# Mutations at the interface of a minibinder with a nuclear transport factor 2 family protein

Target, a nuclear transport factor 2 family protein from Bacteroidota: MKKLLKVLVCLISFISSSQEAEHFKTSDFNVAIFPAEYEDLLPPNRFTPSHEQVITAEKVLKTKLEKLNYLLTNQSSSPVIHKNLNKYLRQYFGYINEKGQHILLINCFWKNADQSDKKYWLNGRISVLDGGSFYWNVKYNLDTGELFDLEVNGYA

Starting minibinder, 63 residues: MPLGPDDVLDVREEDVYDKETNEPLTSFTISIRPKDSDNPVLEIEIFFDKDGKIVDVRIIRFQ

Backbone model:
């Protein structure tokens, strides 16, 4: 009886957390790593980003985001994203593209009390229609080392 | 940046990682915001190793 109950509790916990993100925080970044099993509007071939892949991408953000952000789209009266990286939470999603390359989608949002609550941002992608540069996303190709597809939210 | 009587303090303890070694650390984050705002104006993050020694302190001003 006790052994069977422990197995059932473990199975329930595993099932309930199979799509929940891992919280990975250092003094340089605060991120949620979503598992391959997390279902979203992404290409179907998924992988779970590793800590080393996140660390690498965060270094590239710090050094190369400014060049990609040269137009300062939607940042004239809201934060300049590359100058304020320490004020954003990040959600990491991994997928493999049609060329077989490993892509990280990095979804970023400004720290606030409602959306930074762990049960919201660790359990689903934060997506809003407006909010300007308080919400943005970018992709990182782990195989080429390139940042690409920077998208900064507009205003309604 | 004065702390007023209507400011809200939120304190959060989290399991985190050392940025250089990837070893487990504990952080305490003190987040200060106006009562009627969801956005903090200040965060103080204190990072402790397994022995309780402070290994890093970060101060983030949002304004």
């Amino acid at each position: 009886m006790k052994k069977l109950l422990k197995v059932l509790v473990c199975l329930i916990s595993f099932i309930s957390s199979s799509q929940e993100a891992e919280h990975f925080k250092t003094s340089d970044f605060n991120v949620a790593i979503f598992p391959a099993e997390y279902e979203d509007l992404l290409p179907p071939n998924r992988f779970t980003p590793s800590h080393e892949q996140v660390i690498t991408a965060e270094k590239v953000l710090k050094t190369k985001l400014e060049k990609l952000n040269y137009l300062l789209t939607n940042q004239s009266s809201s934060p300049v994203i590359h100058k304020n990286l320490n004020k954003y939470l990040r959600q990491y999603f991994g997928y493999i593209n049609e060329k077989g390359q490993h892509i990280l989608l990095i979804n970023c949002f400004w720290k606030n009390a409602d959306q930074s609550d762990k049960k919201y941002w660790l359990n689903g992608r934060i997506s809003v229609l407006d909010g300007g540069s308080f919400y943005w996303n970018v992709k990182y190709n782990l195989d080429t080392g390139e940042l690409f597809d920077l998208e900064v939210n507009g205003y309604a | 940046m004065p702390l007023g009587p209507d400011d809200v303090l939120d304190v959060r303890e989290e399991d985190v990682y050392d940025k250089e070694t990837n070893e487990p650390l504990t952080s305490f984050t003190i987040s200060i915001r106006p009562k009627d705002s969801d956005n903090p104006v200040l965060e103080i993050e204190i990072f402790f190793d397994k022995d309780g020694k402070i290994v890093d302190v970060r101060i983030i001003r949002f304004q």

The site includes a target strand, H23 to T26, and the following loop residues S27 and D28. Binder Y17 pairs with this strand through a backbone hydrogen bond, while binder glutamates meet target K25, K111 and K118. The binder's C-terminus rests against target K87, W110 and K111, and one of its loops reaches target N112 to D114.

All structures and binding outcomes here are computed predictions, and none comes from an experiment. Each candidate is made from, and compared with, the best design so far, called the reference. Mutations always refer to the binder.

## E14Q

E14Q is predicted to bind more weakly than the starting design. E14, on the binder's first strand, forms salt bridges with target K25 and K118. Glutamine has a similar shape but no charge, which suggests that the charge matters between these lysines. The candidate cannot be placed reliably on the target, so its contacts are unknown.

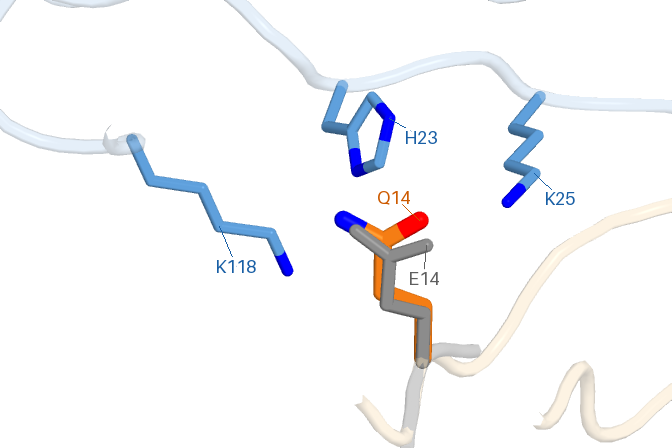
E14Q overlaid on the reference pose, with the old side chain in gray, the new one in orange and target H23, K25 and K118 in blue. The close-ups each come from a single predicted structure, whose polar contacts are dashed; the text follows the consensus of the predictions, so the two can differ.

## E43W, F47N and R61W

Together these mutations are expected to reduce affinity. In the reference, E43 forms a salt bridge with target K111, F47 lies against target T26 and S27, and R61 makes a backbone hydrogen bond to target K87. Losing the charge pair or the aromatic packing could be responsible, but the candidate's pose is too uncertain to tell.

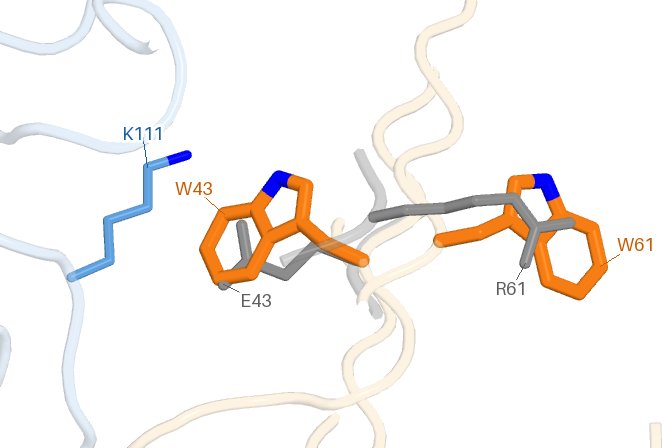
R61W and E43W overlaid on the reference pose, with target K111.

## R58V

R58V is predicted to bind far more tightly and becomes the reference. On the fourth strand, arginine touches target S27, hydrogen-bonds to its backbone and forms a salt bridge with target D28. Valine keeps only the packing, while binder N22 gains contact with target H51 and binder D56 with target S27. A compact, β-branched residue suits a strand and may let the surfaces settle together, apparently outweighing the lost polar contacts.

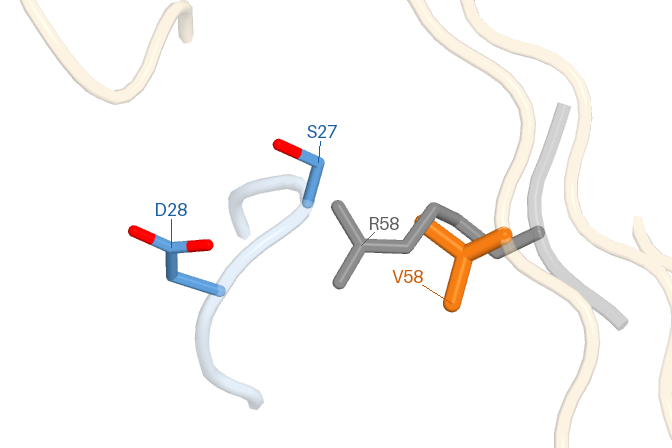
R58V beside target S27 and D28.

## N22L and D38M

This pair is superior by the score, and both mutations are carried forward. N22 hydrogen-bonds to target H51, whereas leucine lies against the hydrophobic target residues F24 and I55. In the loop, methionine replaces a negative charge near target D114 with a packing contact and preserves the backbone hydrogen bond to target A113. Either change could account for the gain.

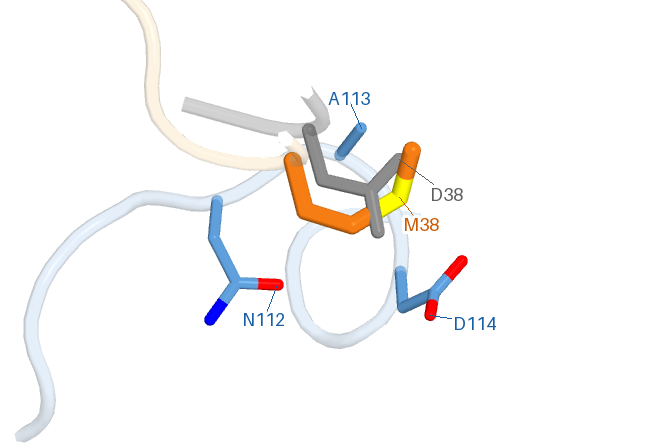
D38M beside target N112, A113 and D114.

## L22A, N39Y and E43T

The candidate is predicted to bind more weakly. Loop residue N39 only grazes the target, and tyrosine there reaches target W110, N112 and F134. However, alanine gives up the leucine's contacts with target F24 and I55, threonine loses the salt bridge to target K111, and binder M38 loses its packing. The new aromatic contacts seem insufficient to compensate.

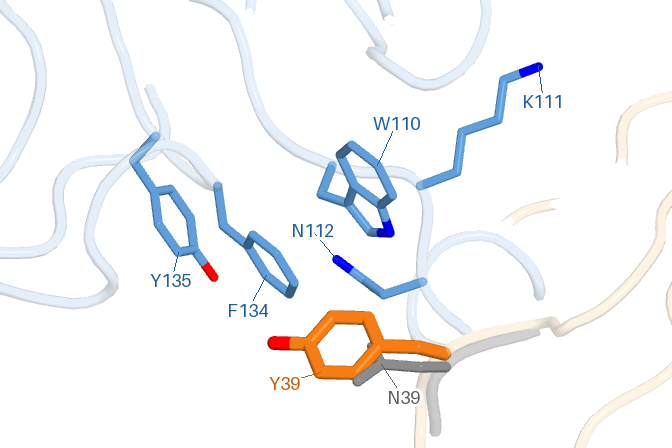
N39Y with target W110, K111, N112, F134 and Y135.

## K19E, M38L and E45D

A large reduction in affinity is expected for this combination, which has no dependable pose. In the reference, K19 pairs with target D28, M38 rests on target A113 and D114, and E45 bridges target K25 and K111. Reversing the charge at 19 could create repulsion, and a shorter acid at 45 may not reach both lysines.

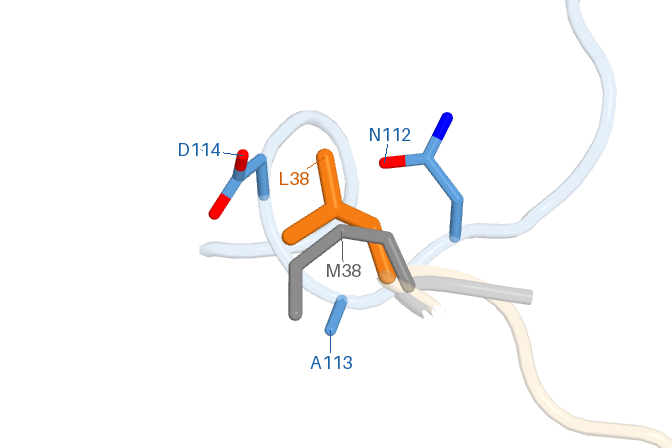
M38L overlaid on the reference pose near target N112, A113 and D114.

## E14N, D18T and N39Y

By the score, this candidate is inferior. N14 touches target K25 but lacks the glutamate's salt bridges, a loss that plausibly matters given E14Q. Position 18 remains peripheral, and Y39 settles against target W110 and N112. Elsewhere, binder M38 loses its packing and binder E45 its salt bridge to target K111.

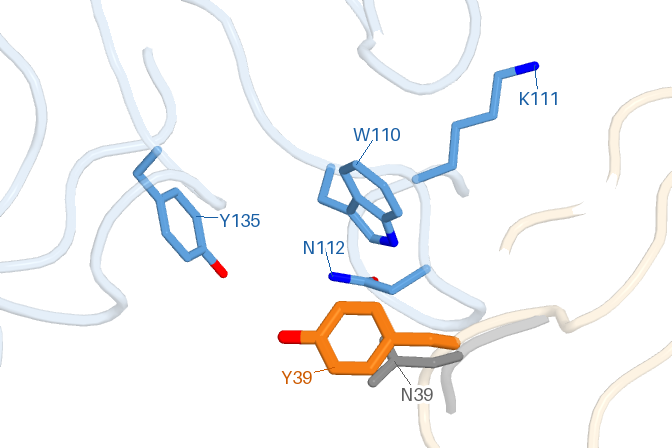
N39Y with target W110, K111, N112 and Y135.

## E14Q, M38F and D56S

Binding is predicted to be much weaker with these mutations. Q14 trades salt bridges for a hydrogen bond to target K25 and packing against target K118. F38 retains the backbone bond to target A113 but packs only against target D114. S56 hardly reaches target S27, to which aspartate hydrogen-bonds. Poorer polar contacts at both 14 and 56 may contribute.

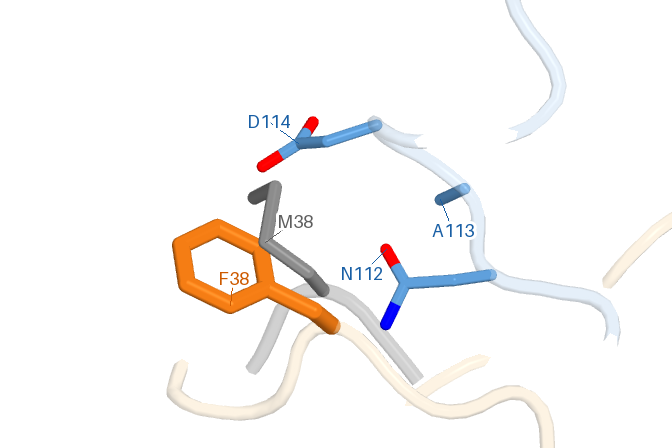
M38F beside target N112, A113 and D114.

## Y17L, E43D and V58T

This set is far inferior by the score. L17 keeps the strand pairing and the contact with target F24 but loses target H51. D43 still pairs with target K111, although binder E45 no longer does. T58 only brushes target S27, and binder D56 also stops packing there. Several modest losses of fit may be adding up.

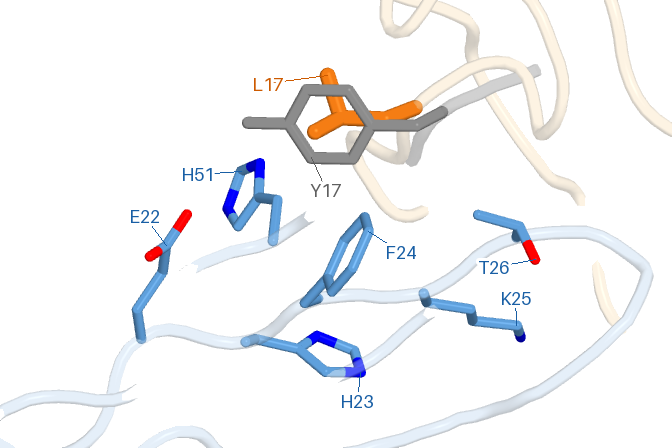
Y17L with target E22 to T26 and H51.

## Y17F, M38Q and D56A

These mutations are expected to reduce affinity greatly. Phenylalanine removes the hydroxyl from a ring that lies on target F24 and H51, glutamine makes position 38 polar, and alanine cannot supply the side-chain hydrogen bond from 56 to target S27. Without a trustworthy pose, contacts cannot show which change matters most.

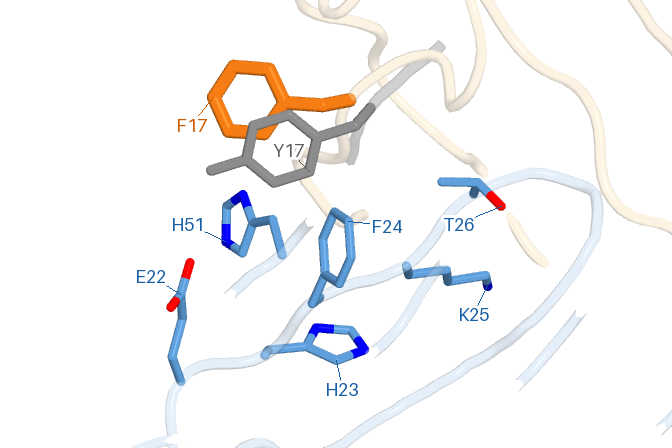
Y17F overlaid on the reference pose, with target E22 to T26 and H51.

## M38E, I60R and F62L

Weaker binding is predicted for this candidate. E38 puts a negative charge near target D114 and loses the backbone bond to target A113. R60 keeps the isoleucine's contact with target K87 but brings a positive charge close to target K25 and K111. L62 touches target K87 and W110 but, unlike phenylalanine, misses K111. Repulsion between like charges is a plausible part of the cost.

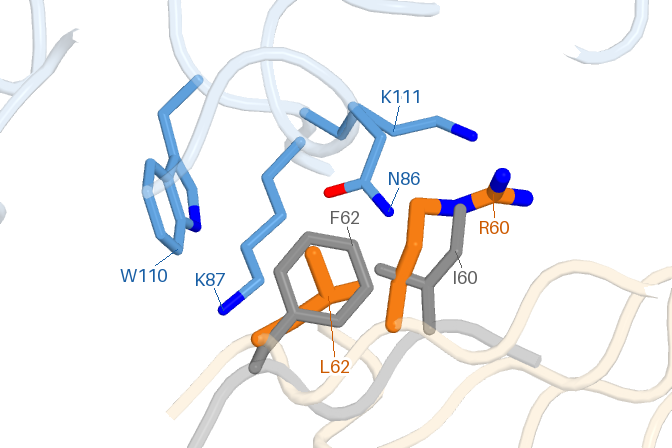
I60R and F62L with target N86, K87, W110 and K111.

## Y17Q, K19W and E45D

The combination is predicted to bind far more weakly. Tryptophan at 19 finds new packing against target T26, F29, I55 and K59, at the expense of the salt bridge to target D28. Q17 loses target H51, and D45 reaches target K25 but not K111. The added nonpolar surface apparently does not make up for these losses.

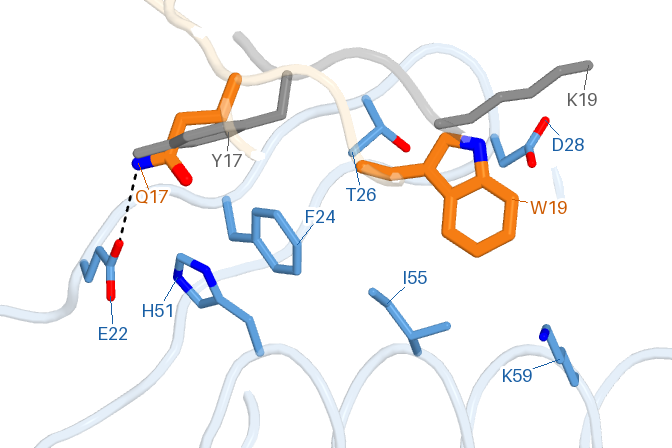
Y17Q and K19W with target F24, T26, D28, H51, I55 and K59.

## Y17P, M38D and E45I

Affinity is expected to fall sharply, and no reliable binding geometry emerges. Proline lacks an amide hydrogen and could disrupt the backbone pairing of position 17 with target K25. Aspartate returns an acid to the neighborhood of target D114, and isoleucine cannot form salt bridges with target K25 and K111. Any of these could contribute.

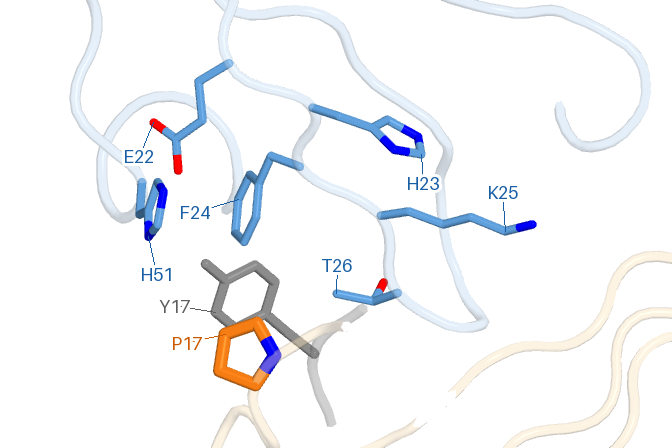
Y17P overlaid on the reference pose, with target E22 to T26 and H51.

## D18Y, F47Y and D56Q

The score places this candidate far below the reference. Y18 makes no lasting contact, Y47 touches target S27 but loses T26, and Q56 keeps the hydrogen bond to target S27 without the packing. Binder V58 also loses target S27, and binder K19 its salt bridge to target D28. Larger side chains may crowd this target loop.

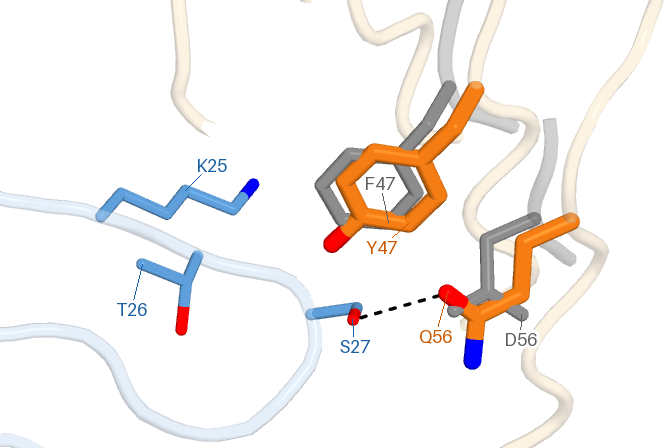
F47Y and D56Q beside target K25, T26 and S27.

## L22K

L22K alone is predicted to bind much more weakly. Lysine still touches target I55 but loses target F24, and binder M38 stops packing against target A113. This isolated change suggests that the F24 and I55 patch prefers a hydrophobic partner to a flexible, charged one.

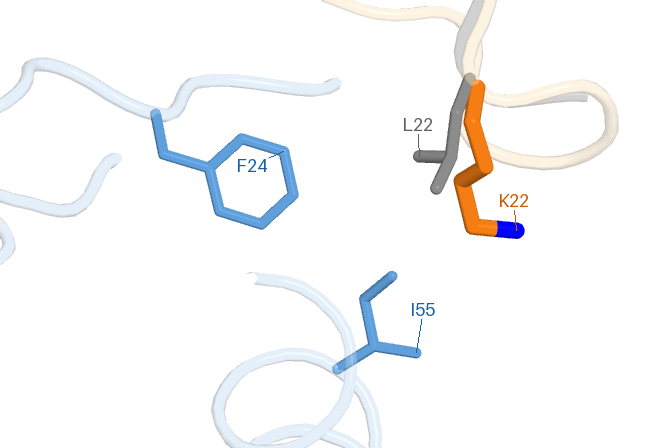
L22K beside target F24 and I55.

## R12E, V16A and M38N

These mutations are expected to enhance affinity, and the candidate becomes the reference. R12 has no stable contact, whereas glutamate forms a salt bridge with target K118. A16 touches target K25, as valine does. N38 keeps the backbone bond and packing with target A113 and hydrogen-bonds to target D114. Binder S27 and F47 gain contacts with target K25, and binder E14 with target H23. Better charge complementarity is a plausible cause, although no mutation is tested alone.

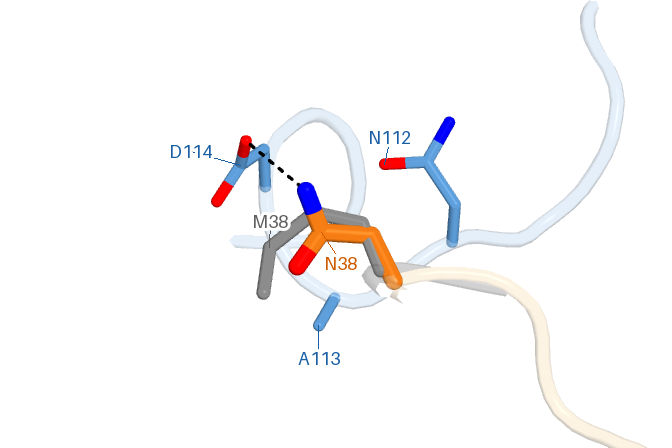
M38N beside target N112, A113 and D114.

## N38R

N38R leaves predicted binding essentially unchanged, so the reference keeps asparagine. Arginine forms a salt bridge with target D114 but gives up the backbone bond and packing with target A113. Binder P40 gains packing against target N112, while binder K19 and R33 lose theirs against target D28 and A113, respectively. The gains and losses appear to cancel.

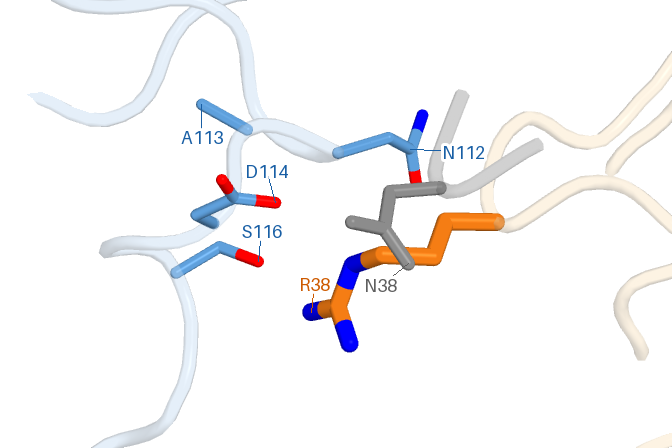
N38R with target N112, A113, D114 and S116.

## Final design and target preferences

The best design carries R12E, V16A, N22L, D38N and R58V. It is predicted to bind far more tightly than the start, and its interface is modelled with confidence.

Final sequence: MPLGPDDVLDVEEEDAYDKETLEPLTSFTISIRPKDSNNPVLEIEIFFDKDGKIVDVVIIRFQ

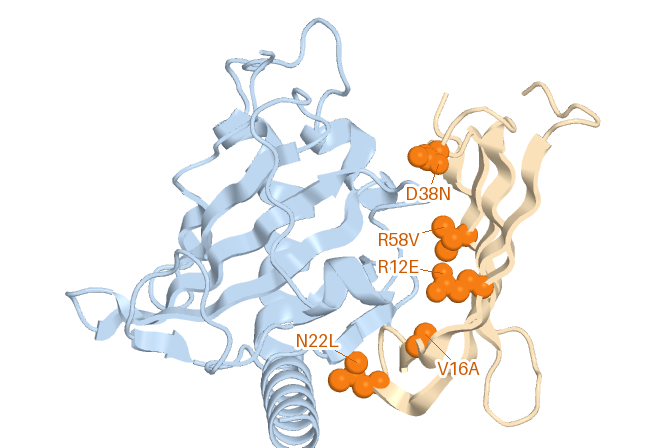
The final complex, with the target in pale blue, the binder in pale orange and side chains that differ from the start as orange spheres.

The predictions favor an acidic binder surface facing target K25, K111 and K118, supplied by glutamates at 12, 14, 43 and 45, with lysine at 19 opposite target D28. They also favor leucine at 22 against target F24 and I55, and a compact valine at 58 against target S27. Single mutations support the choices at 14, 22 and 58, while the others are inferred from combinations.

The favored interface retains binder Y17 paired with the target strand, F47 and D56 against target S27, and I60 and F62 against target K87. At binder position 38, asparagine and arginine serve about equally as partners for target D114.

The predictions argue against an acid at 38, a positive charge at 22 or 60, a neutral residue at 14, a shorter acid at 45, and extra bulk beside target S27. New aromatic contacts at 19 or 39 bring no net predicted benefit in candidates that also give up existing salt bridges.